Mutating a minibinder against an anti-sigma factor antagonist

The target is the anti-sigma factor antagonist from Poribacteria bacterium.

Target sequence: MAVNVRHRDNVVILELNGKIFGPAALEFKRAFEEQIASCAGTPKFLVDFADVTIMGSSGLGALTGAYVSVEQKGGLVAIINVGPNIQNLMIRSKLVEQFEPFDSEEEAIDALNAE

Starting binder sequence: SIEESFEELKKIVKENQGNPEKIFEAIKKFLRELLKVGEYDPALFFIYFFEAYHLAKKYGFGKLFEEAPNIVFSE

The predicted pose of the binder on its target:
Amino acid sequence: MAVNVRHRDNVVILELNGKIFGPAALEFKRAFEEQIASCAGTPKFLVDFADVTIMGSSGLGALTGAYVSVEQKGGLVAIINVGPNIQNLMIRSKLVEQFEPFDSEEEAIDALNAE
Amino acid sequence: SIEESFEELKKIVKENQGNPEKIFEAIKKFLRELLKVGEYDPALFFIYFFEAYHLAKKYGFGKLFEEAPNIVFSE
Repeated sequence: MAVNVRHRDNVVILELNGKIFGPAALEFKRAFEEQIASCAGTPKFLVDFADVTIMGSSGLGALTGAYVSVEQKGGLVAIINVGPNIQNLMIRSKLVEQFEPFDSEEEAIDALNAE
Repeated sequence: SIEESFEELKKIVKENQGNPEKIFEAIKKFLRELLKVGEYDPALFFIYFFEAYHLAKKYGFGKLFEEAPNIVFSE
């Protein structure tokens, strides 16, 4: 499965696995959309990249489209376990305000719930 | 180039604030170019995606940016 869904402390955790393109990117997109639709309150999401081997254009599209949907509903999206290129991008470009990068799941959940 | 496409998007958004259909088409056109960048440079993809999104929000068109990726990234 391209995505595993967990819940912890009112945060939806999406654990991405493997090669996120084609059918897998669609699976990720649909899982994200279903979780957004199921949120009763302010949507809070954590996307975990630890087991991602490849992220294609359709996977990037799924991630960014879902981010916009969450933000338009007043929610937040955080990420963990990103590769160095994405981490460097977030620091240099002020994307930390959009995708807050964290060192652990616990730190990410604490930050998401402080809002 | 994605830089040129972004400058064109900025121009259209600023000049056509009374025409959301024209802005929507411009956003879709930009996102099609952005997908091509994503095949080679995911960091640059994130930079320009969020620059364009913040631009759209600045001029009151953030909602159009919710719909346009759903169309373009599903093609």

All structures and effects described here come from computational prediction, not measurement, and real binding may differ.

Round 1. Adding A43G/Y53K to the starting binder, the first template, should make binding weaker. Both positions lie in helix 3. In the template, Ala43 only grazes the target's Leu89, while Tyr53 rests against the target's Val68 and Glu71 and hydrogen-bonds to its Glu71 and Gln72. The variant cannot be placed reliably. Glycine may loosen the helix and lysine lacks a broad packing face, but the two effects cannot be separated.

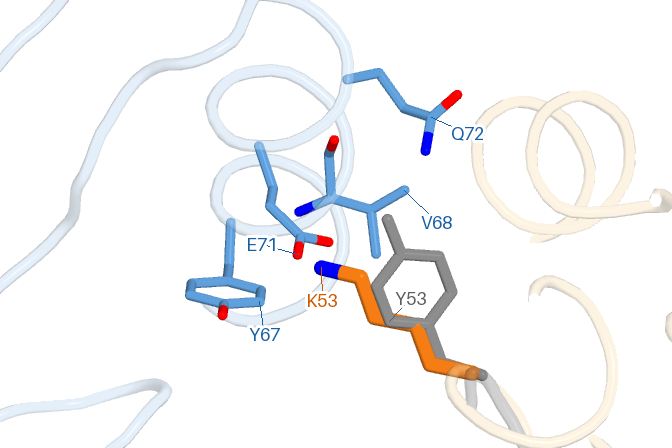
Y53K, overlaid on the template's pose near target Tyr67, Val68, Glu71 and Gln72, with the old side chain gray, the new one orange and target residues blue. Throughout, dashed lines are the polar contacts of just the one model drawn; some don't hold up in repeat predictions, and the text doesn't count them.

Round 2. The predicted verdict on L35I/F49Y is that it is detrimental. Leu35, in helix 2, lies against the target's Ser57 and hydrogen-bonds to it through the backbone. Phe49, in helix 3, covers the target's Thr64 and Val68. No dependable pose emerges for the variant. Tyrosine may bring a hydroxyl into a largely nonpolar contact, or isoleucine's branch near the backbone may disturb helix 2.

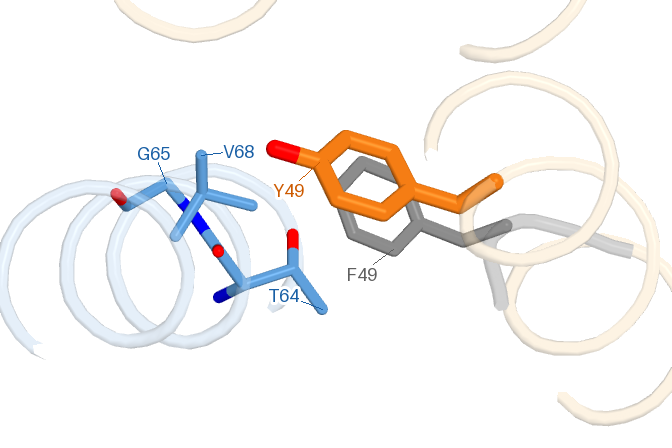
F49Y beside target Thr64, Gly65 and Val68.

Round 3. For the I23V/F46L variant, predicted affinity rises sharply relative to the template. Position 23, in helix 2, has no lasting target contact with either side chain. In helix 3, Phe46 meets the target's Leu60, Thr64, Leu89 and Leu95; Leu46 keeps those leucines and trades Thr64 for Ser93. A smaller aliphatic group plausibly nests better there, though I23V may contribute indirectly. The gain comes despite binder Lys63 approaching the like charge of target Lys73. Both mutations enter the template.

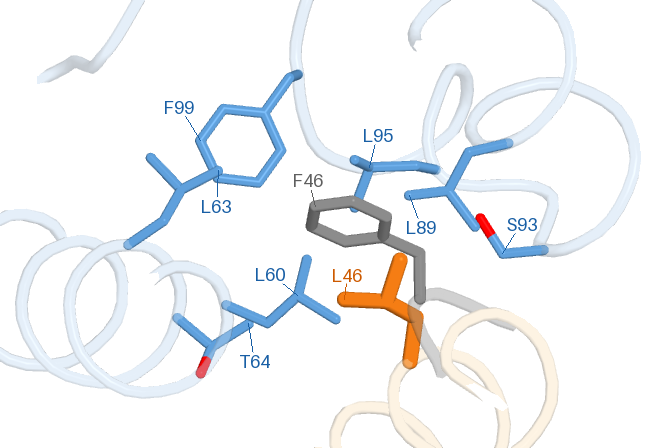
F46L among target Leu60, Leu63, Thr64, Leu89, Ser93, Leu95 and Phe99.

Round 4. If G38L/F50Q goes ahead, the template is expected to remain much the better binder. Gly38, in helix 2, just brushes the target's Ser57. Phe50, in helix 3, sits among the target's Thr64, Tyr67, Leu95, Gln98 and Phe99. The variant's position on the target is uncertain. Glutamine probably fills this mostly hydrophobic site poorly, and leucine may not tolerate the space or backbone shape that glycine does.

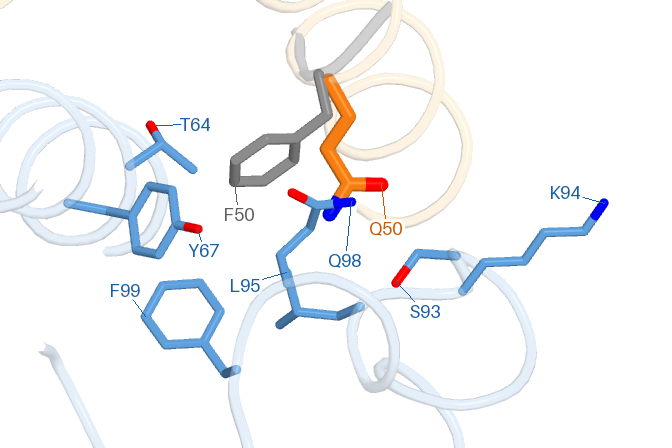
F50Q on the template's pose, with target Thr64, Tyr67, Leu95, Gln98 and Phe99.

Round 5. Adding H54K should make binding tighter. His54, in helix 3, hydrogen-bonds to the target's Gln98 in the starting design, but has no persistent target contact in the current template. Lys54 has none either, so the contacts do not explain the improvement. The mutation is carried forward.

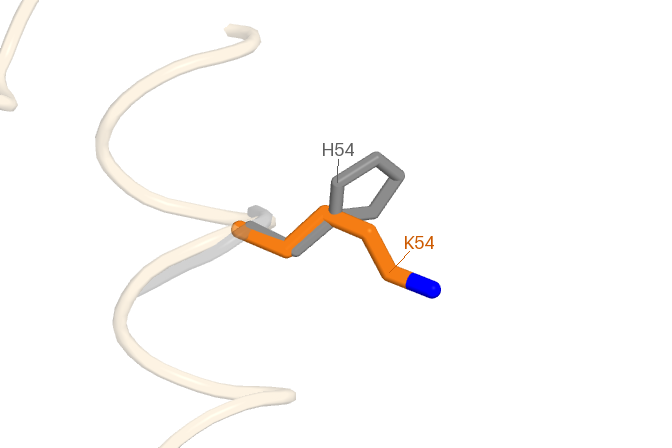
H54K, with no target residue close enough to be drawn.

Round 6. The P42A/E51D variant is predicted to be strongly detrimental. In helix 3, Pro42 leans on the target's Leu89, whereas Glu51 makes no regular contact with the target. The variant finds no convincing pose. Alanine gives up proline's ring and rigidity, and aspartate generally supports a helix less well than glutamate, so either could be responsible.

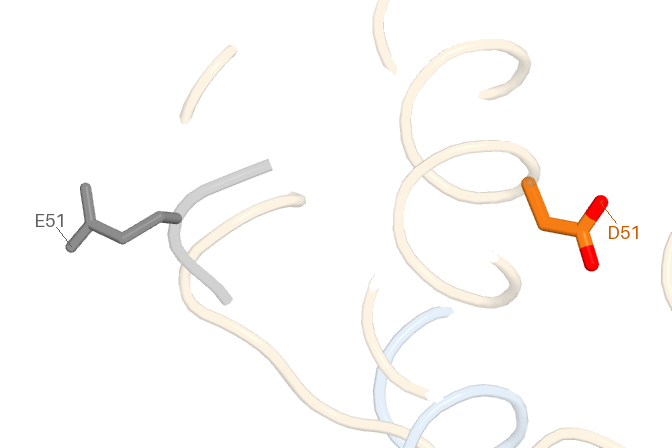
E51D on the template's pose, with no target residue near enough to show.

Round 7. For Y53F/P69T, modelled affinity rises above the template's. Phe53 loses tyrosine's hydrogen bonds to the target's Glu71 and Gln72, yet packs against both and against Val68. In helix 4, Pro69 rests on the target's Gly65, while Thr69 only skims Gly65 and Lys29. Binder Phe73 now reaches Gly65, and binder Ser74 loses its hydrogen bond to Lys29. The hydroxyl at 53 appears dispensable, and removing proline may let helix 4 settle better. Both mutations join the template, with the credit undivided.

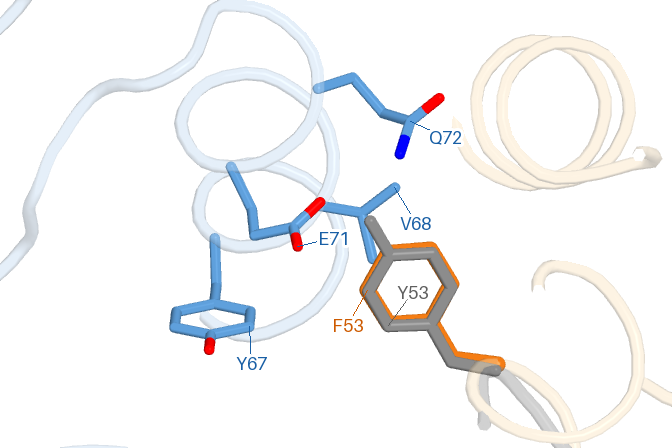
Y53F beside target Tyr67, Val68, Glu71 and Gln72.

Round 8. With P42R/F45V, the template is predicted to be the better binder by a wide margin. In helix 3, Pro42 contacts the target's Leu89, and Phe45 spans the target's Leu60 and Thr64. No reliable complex is obtained. Arginine would put a charge beside a leucine and valine is probably too short to replace the ring, so both may erode the hydrophobic contact.

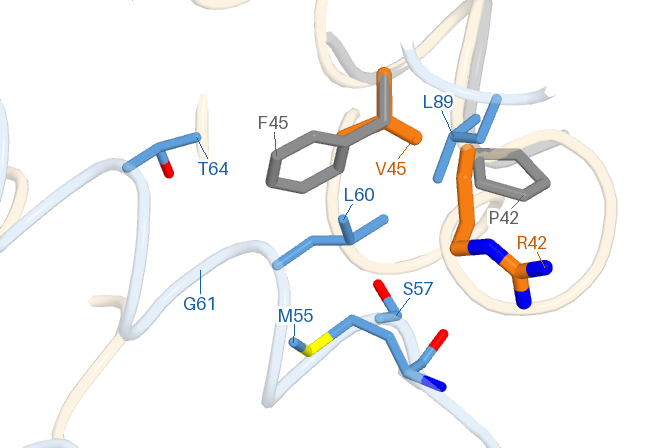
P42R/F45V on the template's pose, near target Ser57, Leu60, Thr64 and Leu89.

Round 9. Adding F53Y/E66A should weaken binding. Tyr53 recovers its hydrogen bonds to the target's Glu71 and Gln72. In helix 4, Glu66 lies along the target's Val68, Ser69 and Gln72, with a hydrogen bond to Ser69 and a salt bridge to Lys73; Ala66 merely grazes Val68 and Gln72. Binder Phe73 leaves target Gly65, and binder Ser74 bonds to target Lys29 again. The restored hydrogen bonds seem not to repay what is lost.

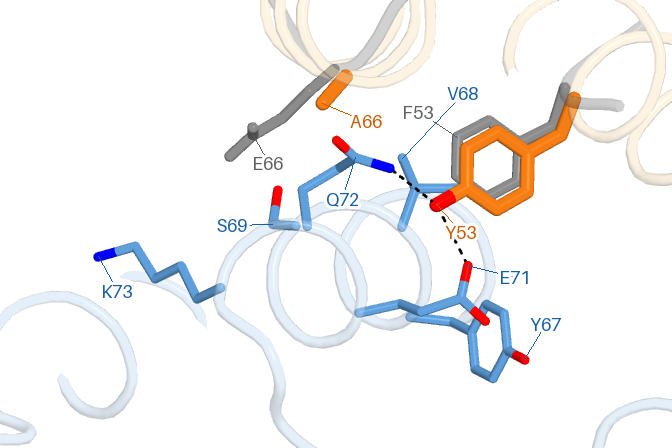
F53Y/E66A with target Tyr67, Val68, Ser69, Glu71, Gln72 and Lys73.

Round 10. The computed verdict on I47Y is unfavorable. Ile47, in helix 3, sits against the target's Ser93, which Tyr47 hardly reaches. Binder Phe53 also loses its packing on target Gln72, although the hydrogen bond from binder Ser74 to target Lys29 returns. A compact aliphatic side chain apparently suits this spot better than a long aromatic one.

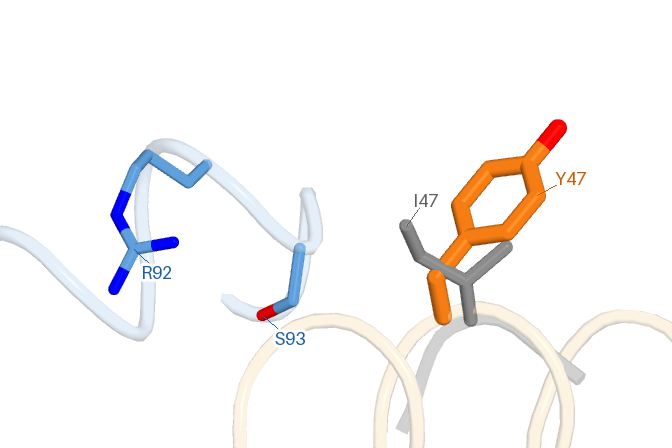
I47Y next to target Arg92 and Ser93.

Round 11. For F73I/S74K, predicted affinity falls steeply. Phe73, in helix 4, covers the target's Lys29, Gly61 and Gly65, and Ile73 no longer reaches Gly65. Ser74 lightly touches the target's Leu26 and Lys29; Lys74 brushes only Lys29. Binder Leu35 also loses its backbone hydrogen bond to target Ser57. Glycines leave a flat patch of helix that a ring probably covers best, though placing lysine near lysine may add to the damage.

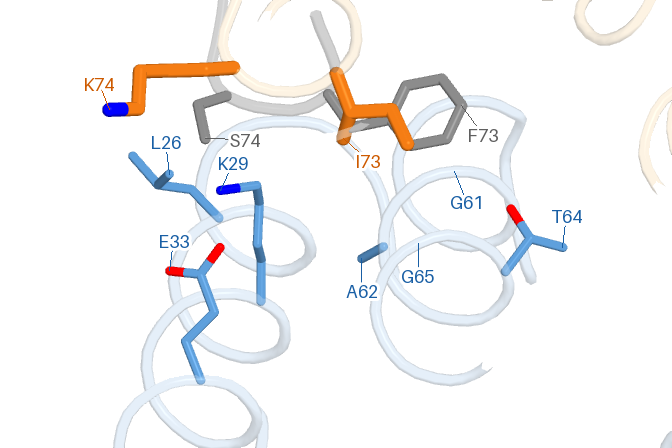
F73I/S74K facing target Leu26, Lys29, Glu33, Gly61 and Gly65.

Round 12. If K63D/E66A goes ahead, the template should stay the better binder. Lys63, in helix 4, makes a backbone hydrogen bond to the target's Gln72, and Asp63 also bonds to that residue. Ala66 again gives up the links to the target's Ser69 and Lys73 and most of its packing, while binder Ser74 regains target Lys29. Suspicion falls on E66A, which this variant shares with round 9.

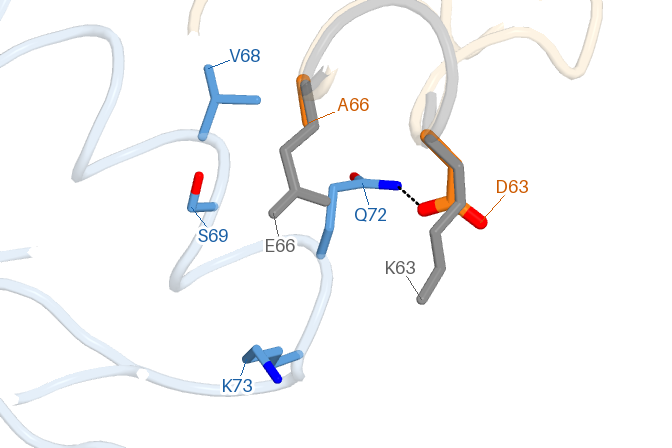
K63D/E66A near target Val68, Ser69, Gln72 and Lys73.

Round 13. Adding F45P/T69Y should make binding much weaker. Phe45 lies on the target's Leu60 and Thr64, and Thr69 makes only glancing contact with the target's Lys29 and Gly65. The variant has no trustworthy pose. Proline removes the ring and may distort helix 3, while tyrosine may be too bulky at 69; neither is tested alone.

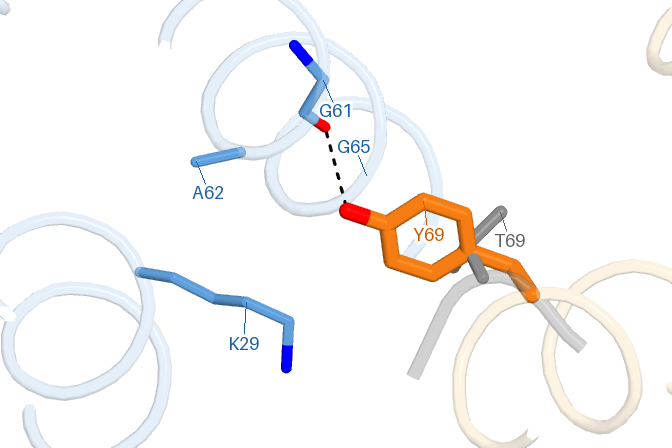
T69Y beside target Lys29, Gly61, Ala62 and Gly65.

Round 14. K63D by itself is predicted to be inconsequential. A hydrogen bond to the target's Gln72 is present with either lysine or aspartate. Since the template makes that bond through its backbone, side-chain charge plausibly matters little here. This points to E66A as the cause of the loss in round 12. The template keeps Lys63.

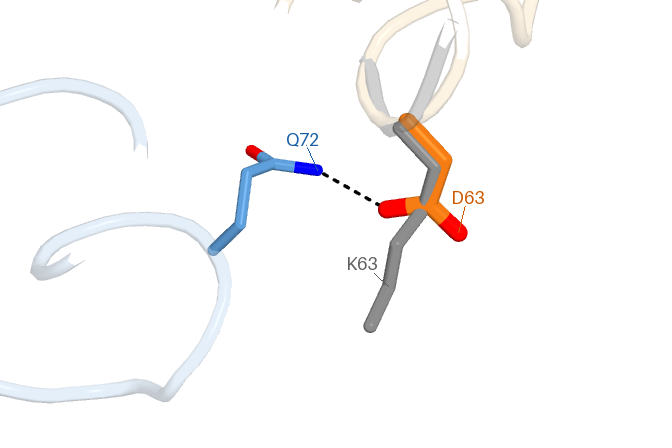
K63D next to target Gln72.

Round 15. For A43M/F49Y, expected affinity drops far below the template's. Ala43 now sits against the target's Arg92, and Phe49 still covers the target's Thr64 and Val68. The variant cannot be positioned with any certainty. Methionine may crowd a site that alanine fits. F49Y also appears in round 2, which makes its hydroxyl suspect, but both times it has a companion mutation.

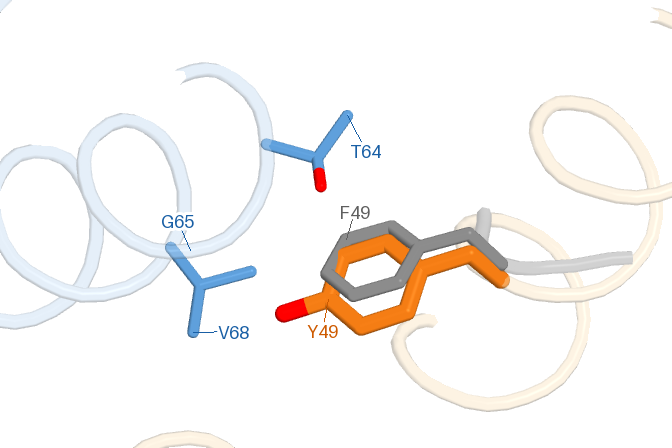
F49Y with target Thr64, Gly65 and Val68.

Round 16. Against K63Q/E66Y, the template is modelled as much the better binder. Gln63 keeps a hydrogen bond to the target's Gln72. Tyr66 still packs along the target's Val68, Ser69 and Gln72, but lacks the hydrogen bond to Ser69 and the salt bridge to Lys73. Binder Phe53 shifts from target Gln72 to Tyr67, and binder Phe73 loses target Gly65. Given the tolerance at 63 in round 14, the likelier lesson is that bulk cannot replace the carboxylate at 66.

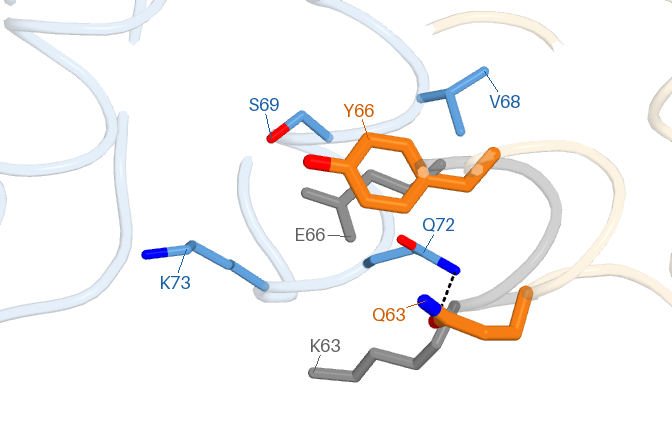
K63Q/E66Y beside target Val68, Ser69, Gln72 and Lys73.

Round 17. Adding F50I/N70Y should weaken binding greatly. Of the target's Thr64, Tyr67, Leu95, Gln98 and Phe99, which surround Phe50, Ile50 holds only Phe99. In helix 4, Asn70 and Tyr70 both skim the target's Lys29 and Glu33, but tyrosine loses a light touch on Ser69. Binder Phe53 gains target Tyr67, and binder Lys63 loses its bond to target Gln72. The underfilled site at 50 is the more obvious explanation.

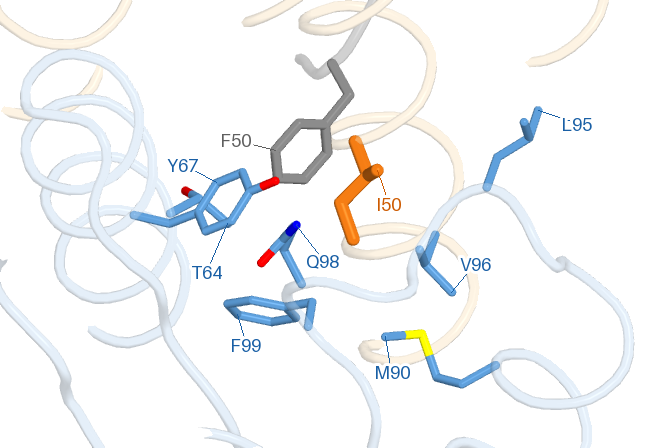
F50I among target Thr64, Tyr67, Met90, Leu95, Gln98 and Phe99.

Round 18. The prediction for F50I alone is severely detrimental. Ile50 contacts the target's Leu95 and Gln98 but loses Thr64, Tyr67 and Phe99. Binder Phe53 again picks up target Tyr67, without making up the deficit. This mutation suffices for a large loss, and suggests that hydrophobicity is not enough: the site needs the reach and flat face of an aromatic ring.

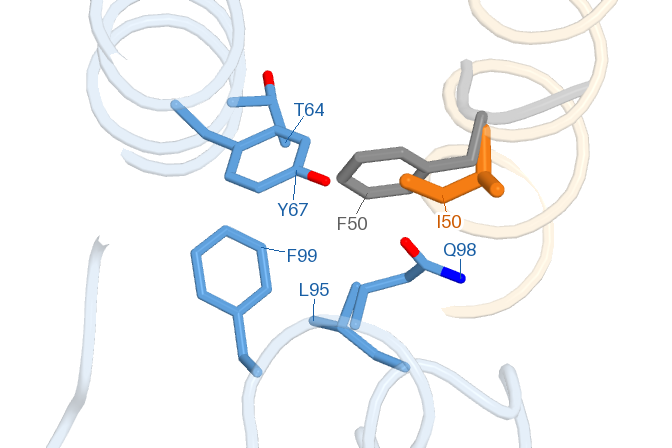
F50I with target Thr64, Tyr67, Leu95, Gln98 and Phe99.

Round 19. For P42Y/F50Q, computed affinity falls a long way. The mutations replace the proline that meets the target's Leu89 and the ring that sits between the target's Tyr67, Leu95 and Phe99, and no credible pose results. Losing Phe50 could be enough, as round 18 suggests, so the separate cost of a large residue at 42 remains unknown.

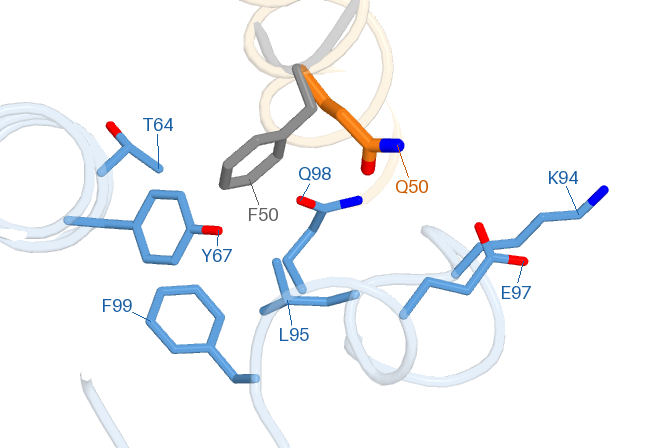
F50Q on the template's pose, surrounded by target Thr64, Tyr67, Leu95, Gln98 and Phe99.

The best design overall is the template from round 7, carrying I23V/F46L/Y53F/H54K/P69T. It has a confidently modelled interface and is predicted to bind far better than the starting binder.

Final binder sequence: SIEESFEELKKIVKENQGNPEKVFEAIKKFLRELLKVGEYDPALFLIYFFEAFKLAKKYGFGKLFEEATNIVFSE

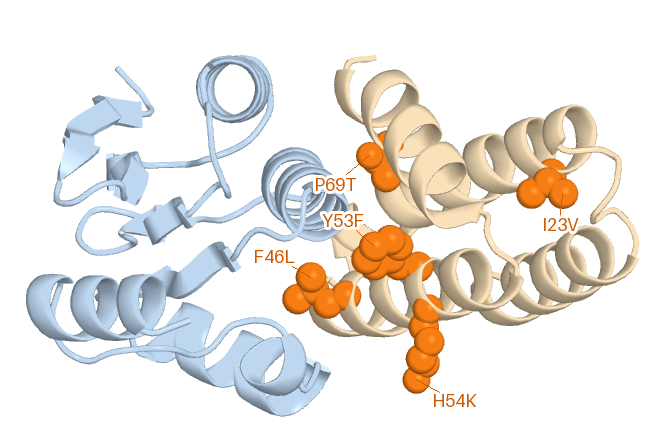
The final complex, with the target pale blue, the binder pale orange and the side chains that differ from the start as orange spheres.

For this target, the predictions favor a hydrophobic face on binder helix 3, with each side chain sized to its site. Phe50, among target Tyr67, Leu95 and Phe99, and Ile47, on target Ser93, have the direct support of single mutations. Leu46 appears to suit the cluster of target Leu60, Leu89 and Leu95. Phe45, Phe49 and Phe53 extend the face over target Thr64 and Val68, and the compact Pro42 and Ala43 meet target Leu89 and Arg92, although the evidence for all of these comes from paired mutations.

Around that face, the predictions favor an acidic residue at binder position 66, reaching target Ser69 and Lys73, and a ring at 73, over target Gly61 and Gly65. The final design also keeps a salt bridge from Lys57 to target Glu71, packing of Phe65 on target Val68, and a backbone hydrogen bond from Leu35 to target Ser57. Lysine is preferred to histidine at 54 for reasons the contacts do not reveal, while 63 accepts either charge.

The changes to avoid, on these predictions, are shrinking the aromatic side chains at 45, 50 and 73, placing polar groups in the hydrophobic face, putting tyrosine at 47 and removing the carboxylate at 66. Extra hydrogen bonds from Tyr53 or Ser74 are no assurance of tighter predicted binding.